The target was a DUF982 domain-containing protein from Rhizobiaceae.

Target sequence: MNNPWSKPVVVLIGEPPVETTVETTQAAAWAMIEDWPVEDGPLIDRALIVCAEVDGGKRKPEDARAAFVAAAEEAGVLVSA

Starting nanobody (VHH), numbered sequentially along the chain: QVQLQESGGGLVQPGGSLRLSCAASGDTFSILFFGWYRQSPGKQRELVATIFRNGKALHVYSVKGRFTISRENAKNAWYLQMNSLKPEDTGVYYCHAINKSFGSSWGQGTQVTVSS

Folding the sequences together gives this model.
Amino acid sequence: MNNPWSKPVVVLIGEPPVETTVETTQAAAWAMIEDWPVEDGPLIDRALIVCAEVDGGKRKPEDARAAFVAAAEEAGVLVSA
Amino acid sequence: QVQLQESGGGLVQPGGSLRLSCAASGDTFSILFFGWYRQSPGKQRELVATIFRNGKALHVYSVKGRFTISRENAKNAWYLQMNSLKPEDTGVYYCHAINKSFGSSWGQGTQVTVSS
Repeated sequence: MNNPWSKPVVVLIGEPPVETTVETTQAAAWAMIEDWPVEDGPLIDRALIVCAEVDGGKRKPEDARAAFVAAAEEAGVLVSA
Repeated sequence: QVQLQESGGGLVQPGGSLRLSCAASGDTFSILFFGWYRQSPGKQRELVATIFRNGKALHVYSVKGRFTISRENAKNAWYLQMNSLKPEDTGVYYCHAINKSFGSSWGQGTQVTVSS
């Protein structure tokens, strides 16, 4: 169910913002839904779709990682990838 | 735990409409993802639409503009309104929920057949 990515992604999110290490598709979705500084954008929308597609078995977990990194860049919260 | 039960499938002519329902029981407040998936014969199950805990709804390109996912919090129910149905929409439709503890729940599936 939880398939950790080979390389974690670190983002600065929440209130107050803290460095958060994200290692799985489900954790990425939680971060984008609960702790993200913006609600809308093409890259967060795509990242959420890709996360759901990974959970349903259509996509590889690494696809969600790439989409999450792009969403983090869009939101200005990417620390390391 | 969350239990899911689909209803509303059936046989419909091309261009017709159906509304699928998914009734949930159990700990529905913990659901992060709710999605409608479909599986056509000989193919892998694929996402159709998803709605998140915060109410954000997203649809895959192939159904955008024709299908609408929605939620009725008072009834712990989710819906898929399917308009302008095409033969390629034929398949078994499943509702799916993932909670914050990463537990996964699937419904039993409901058959949708679009044929003249």

All structures and binding effects described here were computed rather than measured.

When S30N in CDR1, L58I in CDR2 and K100N in CDR3 were introduced into the starting design, which served as the reference, predicted binding was weakened. Neither this candidate nor the reference could be placed reliably on the target, so no contacts explained the loss. The changes were dropped.

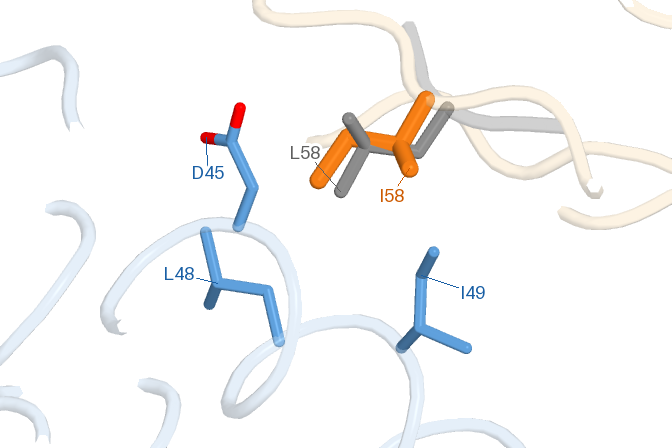
The binder's L58I change is shown with target Asp45, Leu48 and Ile49, with the old side chain gray, the new one orange and target residues blue. The close-ups each come from a single predicted structure, whose polar contacts are dashed; the description keeps to bonds found in a majority of the models.

Predicted binding after L58S and F102V was reduced. Both changes shrank hydrophobic side chains, in CDR2 and CDR3 respectively, but the binder's position remained uncertain.

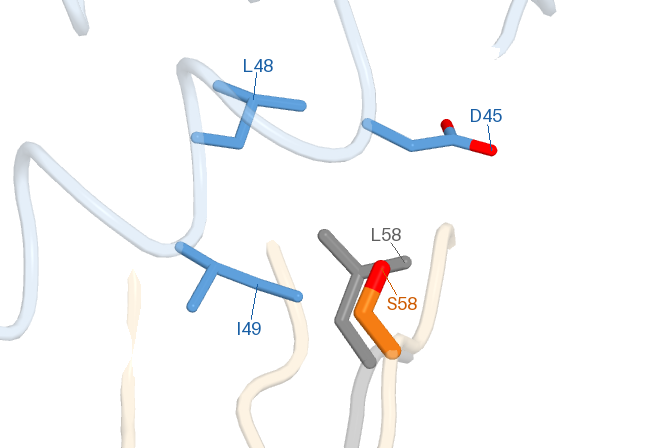
L58S is shown with target Asp45, Leu48 and Ile49.

With F52Y, L58S and G103N, the binder was expected to hold the target less firmly. CDR2 gained hydroxyl groups and CDR3 lost a flexible glycine, with no dependable complex to show which mattered.

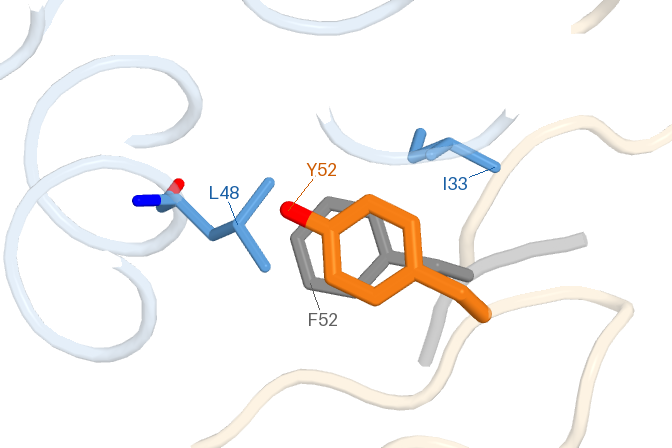
F52Y is shown with target Ile33 and Leu48.

Introducing F102R and G103E into the reference weakened modelled binding. The pair put opposite charges side by side in CDR3, and their partners, if any, could not be identified.

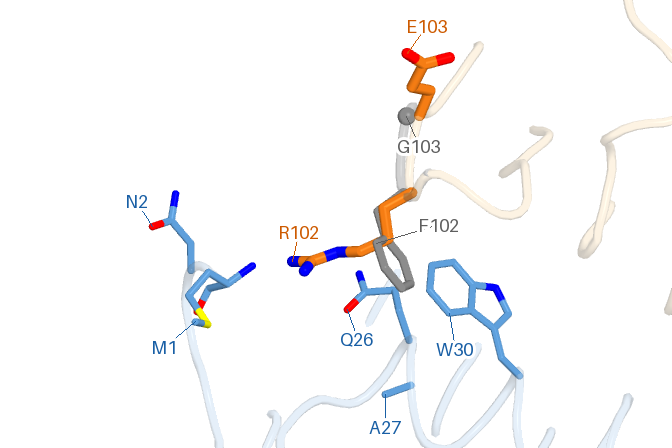
F102R and G103E are shown with target Gln26, Ala27 and Trp30.

Computed binding after F52Y and L58R was lower. Both made CDR2 more polar, with arginine adding a positive charge, but no clear binding geometry emerged.

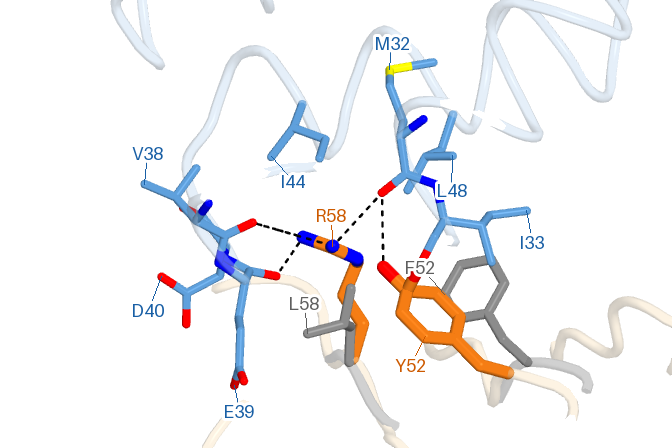
L58R and F52Y are shown with target Ile33, Glu39, Asp40 and Leu48, the old binder laid onto the new pose.

With L58F, F102L and G103L, the predicted hold on the target was looser. These changes redistributed and added hydrophobic bulk in CDR2 and CDR3 without settling the binder on a site.

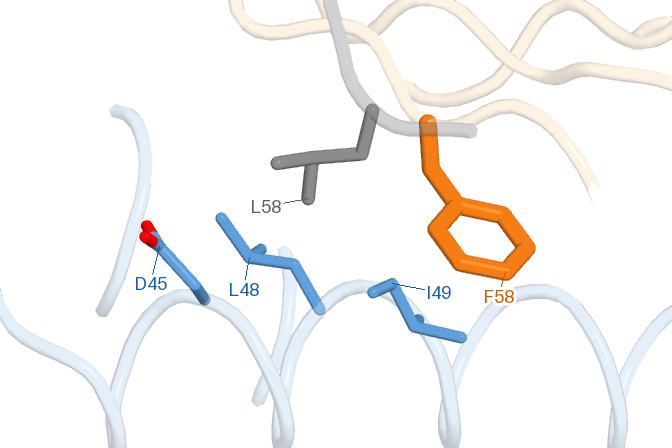
L58F is shown with target Asp45, Leu48 and Ile49.

When K56R in CDR2 and S104R in CDR3 were introduced, predicted binding weakened. Arginine can pair with acidic side chains, but the model was too uncertain to establish any such pairing.

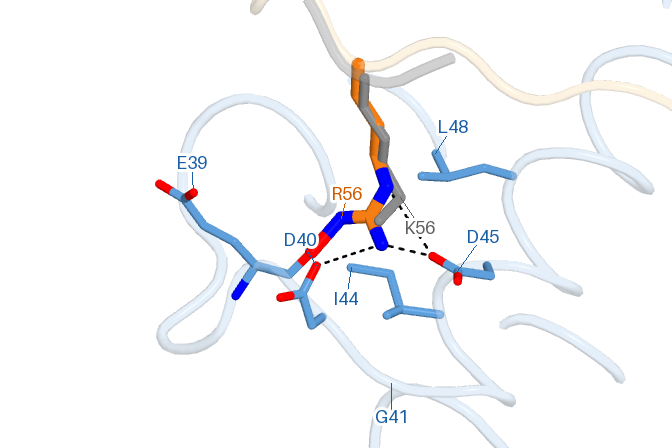
K56R is shown with target Glu39, Asp40 and Asp45.

Modelled binding after F33R, N54S and I98T was reduced. This candidate altered every CDR and gave up hydrophobic side chains in CDR1 and CDR3. Its interface remained unresolved.

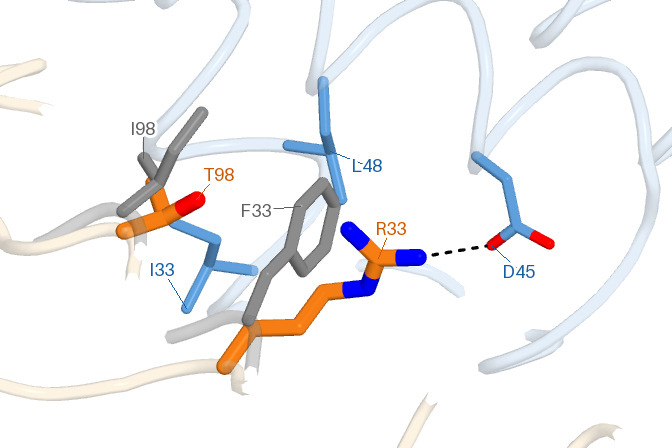
F33R and I98T are shown with target Ile33, Asp45 and Leu48, the old binder laid onto the new pose.

With L58A and F102E, the binder was predicted to hold less firmly. A CDR2 side chain was cut back to a methyl group and a CDR3 ring became an acid, with no trustworthy contacts to interpret.

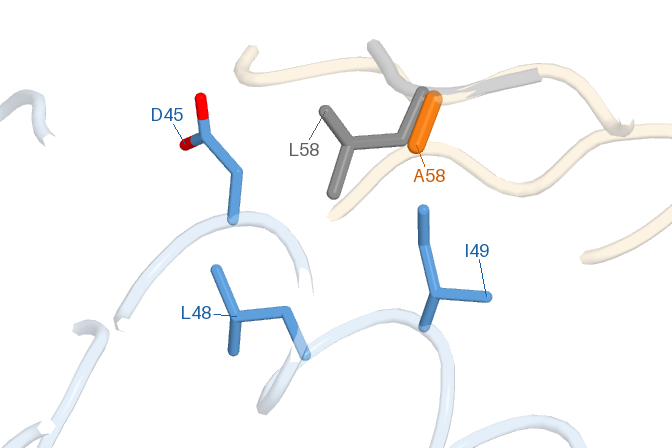
L58A is shown with target Asp45, Leu48 and Ile49.

Putting L58F, K100F and G103L into the reference weakened computed binding. The greasier CDR2 and CDR3 loops found no definite place on the target.

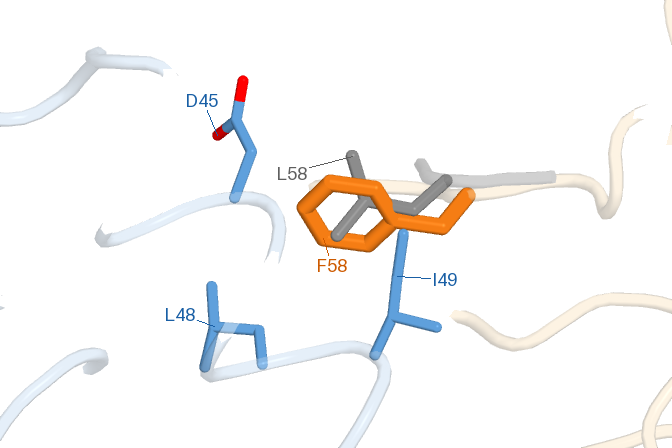
L58F is drawn with target Asp45, Leu48 and Ile49.

Predicted binding after H96Y and G103A fell. Both enlarged CDR3 residues, but the complex was too poorly defined to tell whether crowding was responsible.

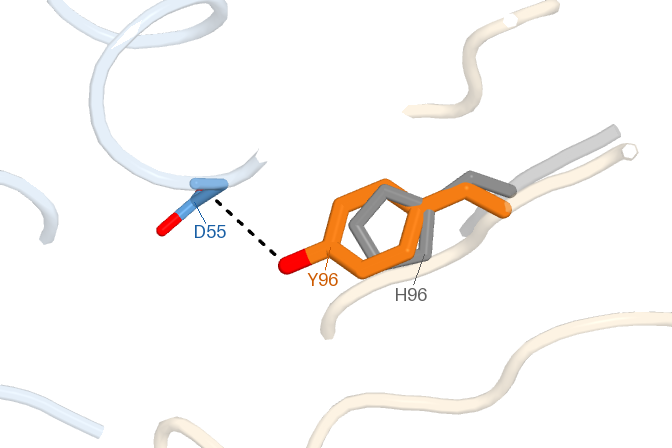
H96Y is shown with target Asp55.

With L32I and F33L, the modelled hold was weaker. These CDR1 positions stayed hydrophobic while changing shape, and the binder's orientation remained in doubt.

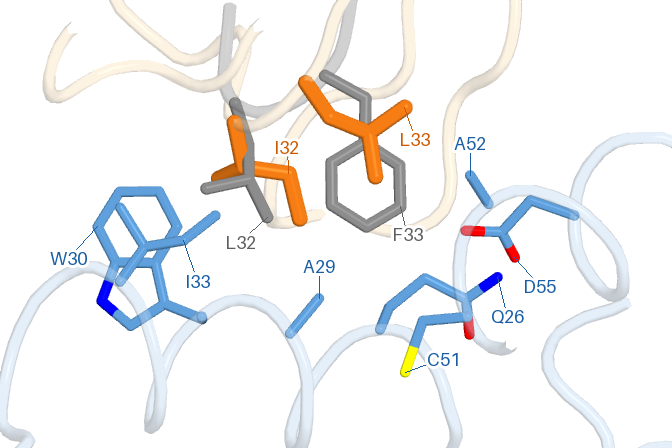
L32I and F33L are shown with target Ala29, Trp30, Ile33 and Ala52.

When L58F and G103Y were introduced, predicted binding declined. Extra aromatic rings in CDR2 and CDR3 produced no convincing fit, and the starting design was still the reference.

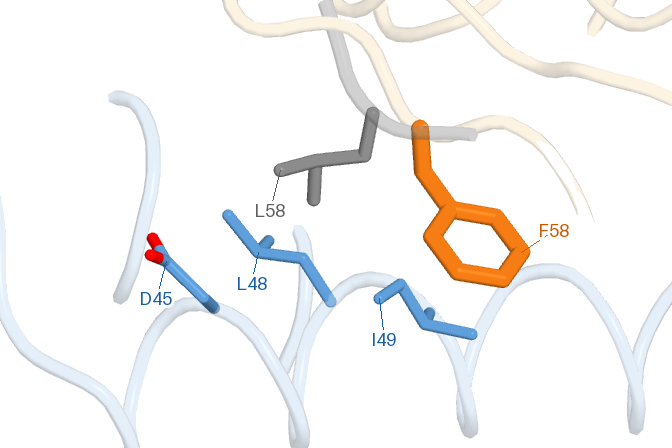
L58F appears with target Asp45, Leu48 and Ile49.

Predicted binding after F52Y and F102E was greatly improved, and this candidate became the reference. The binder now took up a well-defined position against the target's helices. Its Tyr52, in CDR2, lay against target Ile33 and Leu48 and hydrogen-bonded to the Leu48 backbone. Tyrosine plausibly suited this spot by covering nonpolar side chains with its ring while offering a hydroxyl to the main chain. Binder Glu102, in CDR3, made no lasting contact with the target.

Neither change could take sole credit, since each had already appeared in losing candidates. All of those had also replaced binder Leu58, so the gain may have required the two changes together, the retained leucine, or both.

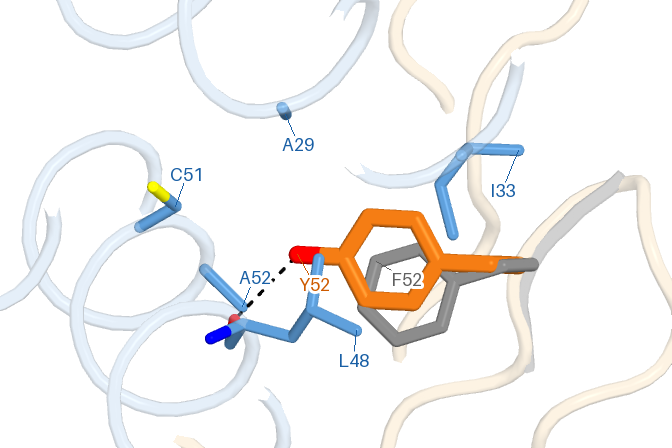
F52Y is shown with target Ala29, Ile33, Leu48, Cys51 and Ala52.

With L32Y, R53I and I98H, the binder was predicted to hold the target far more firmly, and all three were carried forward. In CDR1, Leu32 had rested on target Ala29, Trp30 and Ile33, whereas Tyr32 lay against Trp30 and Gln26 and hydrogen-bonded to the latter. In CDR3, Ile98 had touched target Gln26 and Asp55, and His98 kept the Asp55 contact while adding a hydrogen bond to it. The unchanged binder Phe33 also gained contact with target Gln26, Ala29 and Cys51.

In CDR2, Arg53 had leaned on target Trp30 and Ile33 and formed a salt bridge with Glu34, but Ile53 only grazed the first two. Binder Glu46 lost its salt bridge to target Lys58, and binder Lys100 left target Trp30. The new hydrogen bonds and CDR1 packing may have outweighed these losses, although no change was tested alone.

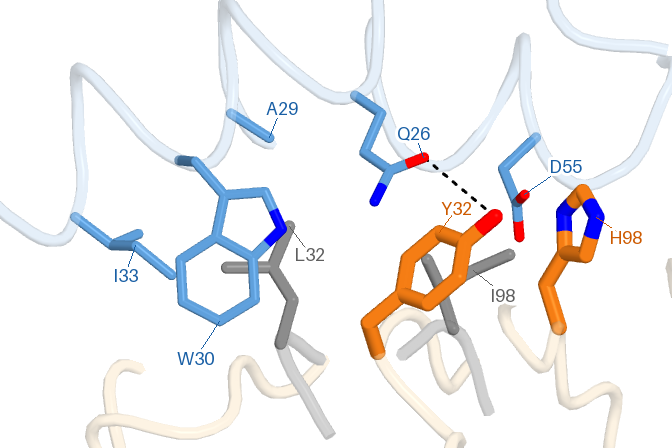
L32Y and I98H are shown with target Gln26, Trp30 and Asp55.

When T50V and Y52F were introduced into this reference, modelled binding was weakened, and neither was kept. Each removed a hydroxyl from CDR2. Val50 met target Ala52 as threonine had, and Phe52 still covered target Ile33 and Leu48, but the hydrogen bond to the Leu48 backbone was gone. Binder Tyr32 and Phe33 both lost touch with target Gln26. Tyr32 instead reached target Ile33 and bonded to the Trp30 backbone, while binder His96 gained a hydrogen bond to target Asp55. The missing Tyr52 hydroxyl was a likely cause of the decline, though T50V and these rearrangements could have contributed.

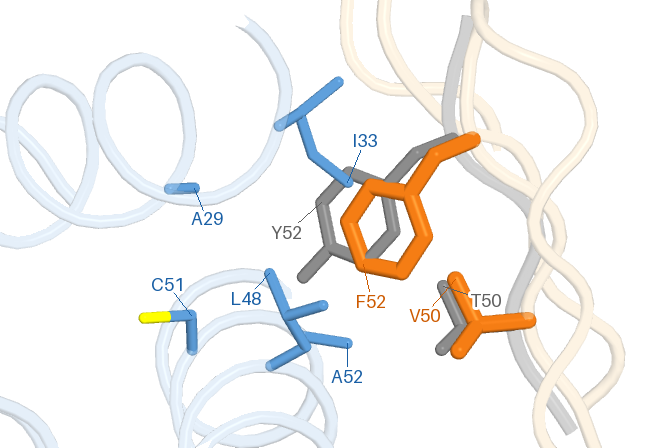
Y52F and T50V are shown with target Ile33, Leu48 and Ala52.

Computed binding after Y32F and F33N was improved, making this candidate the reference. Phe32 gave up the tyrosine's contact and hydrogen bond with target Gln26 and settled on Ala29, Trp30 and Ile33, a nonpolar patch well suited to a plain aromatic ring. Binder Phe33 had spanned target Gln26, Ala29, Cys51, Ala52 and Asp55, while the smaller Asn33 merely brushed the last two.

Beyond CDR1, binder His98 gained contact with target Gln26, and binder Lys100 returned to target Trp30 and formed a salt bridge with Glu34. Binder Asn54 lost a hydrogen bond to the target's Ile33 backbone. Removing a bulky ring may have let CDR1 and CDR3 seat better, but the paired changes could not be separated.

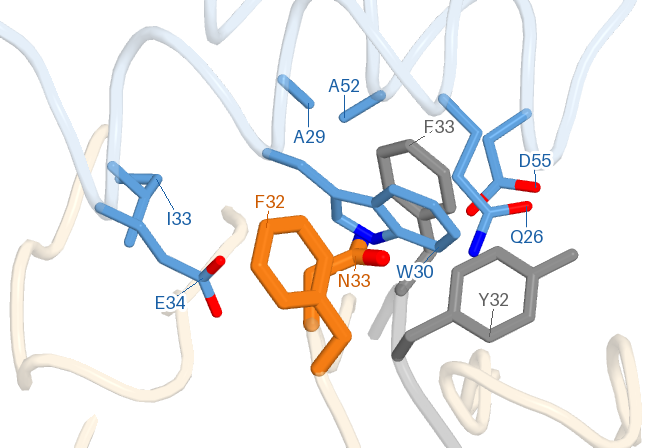
F33N and Y32F are shown with target Ala29, Trp30, Ile33, Ala52 and Asp55.

With F32L and L58R, the binder was expected to hold the target much less firmly, and the reference stood. The modelled binder shifted to a different pose. Leu32 met target Leu12 and Val79 instead of the Ala29, Trp30 and Ile33 patch. Binder Leu58 had nestled against target Asp45, Leu48 and Ile49, whereas Arg58 only skimmed target Glu15, Asp35, Trp36 and Pro37. Leucine at binder position 32 had occupied the original site in an earlier reference, so suspicion fell more on arginine, a questionable match for a largely hydrophobic surface. That remained an inference.

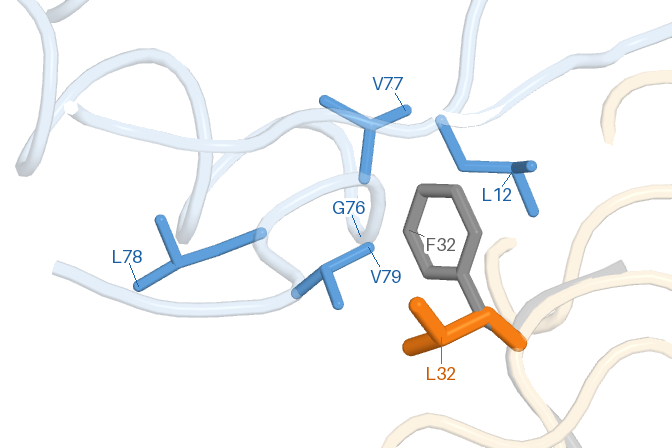
F32L is shown with target Leu12 and Val79, the old binder laid onto the new pose.

When F32V, Y52V and H96T were introduced, predicted binding was greatly weakened, and the changes were discarded. In the reference, Phe32 had covered target Ala29, Trp30 and Ile33, Tyr52 had engaged target Ile33 and Leu48, and His96 had rested on target Asp55. The candidate could no longer be placed with confidence. Its short, branched side chains probably could not fill the space left by the rings, though no single loss could be blamed.

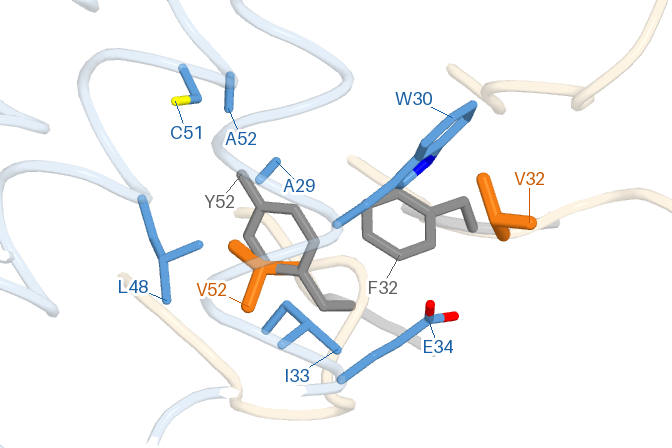
Y52V and F32V are shown with target Ala29, Trp30, Ile33 and Leu48, the variant laid onto the earlier design's pose.

The best design overall was the reference established by Y32F and F33N. It differed from the start by L32F, F33N, F52Y, R53I, I98H and F102E, with far better predicted binding and a confidently modelled interface.

Final sequence: QVQLQESGGGLVQPGGSLRLSCAASGDTFSIFNFGWYRQSPGKQRELVATIYINGKALHVYSVKGRFTISRENAKNAWYLQMNSLKPEDTGVYYCHAHNKSEGSSWGQGTQVTVSS

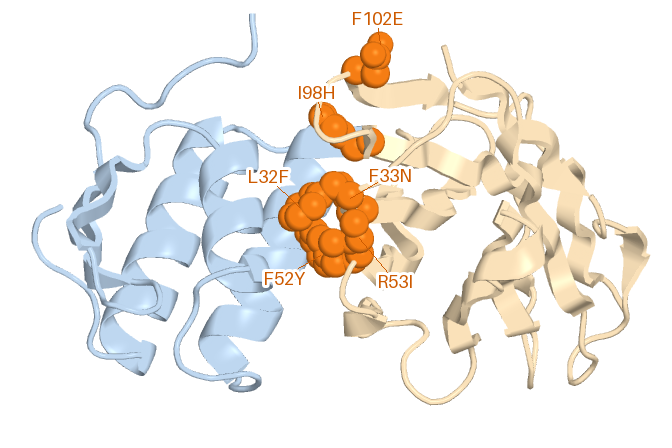
The final complex is shown with the target pale blue, the binder pale orange and side chains that differ from the start as orange spheres.

The predictions favored a binder with an aromatic and hydrophobic center: phenylalanine at position 32 for target Ala29, Trp30 and Ile33, tyrosine at 52 for target Ile33 and Leu48 and the backbone hydrogen bond, and leucine at 58 for target Leu48 and Ile49. The smaller Asn33 and Ile53 were accommodated in the binder, and Glu102 was retained without an evident contact role.

Around that center, the favored design matched polar groups. Binder His98 hydrogen-bonded to target Gln26 and Asp55, with His96 also against Asp55. Binder Lys56 paired with target Asp40 and Asp45, and binder Lys100 with target Glu34. The framework took part too, with Tyr37, Gln44, Leu47 and Trp106 meeting the target between Ala52 and Lys58, although these positions were never varied.

Because changes always came in groups, the cautions applied to combinations. The predictions went against every candidate that replaced binder Leu58 or Gly103, removed the Tyr52 hydroxyl, or traded the Phe32 ring for a smaller aliphatic side chain.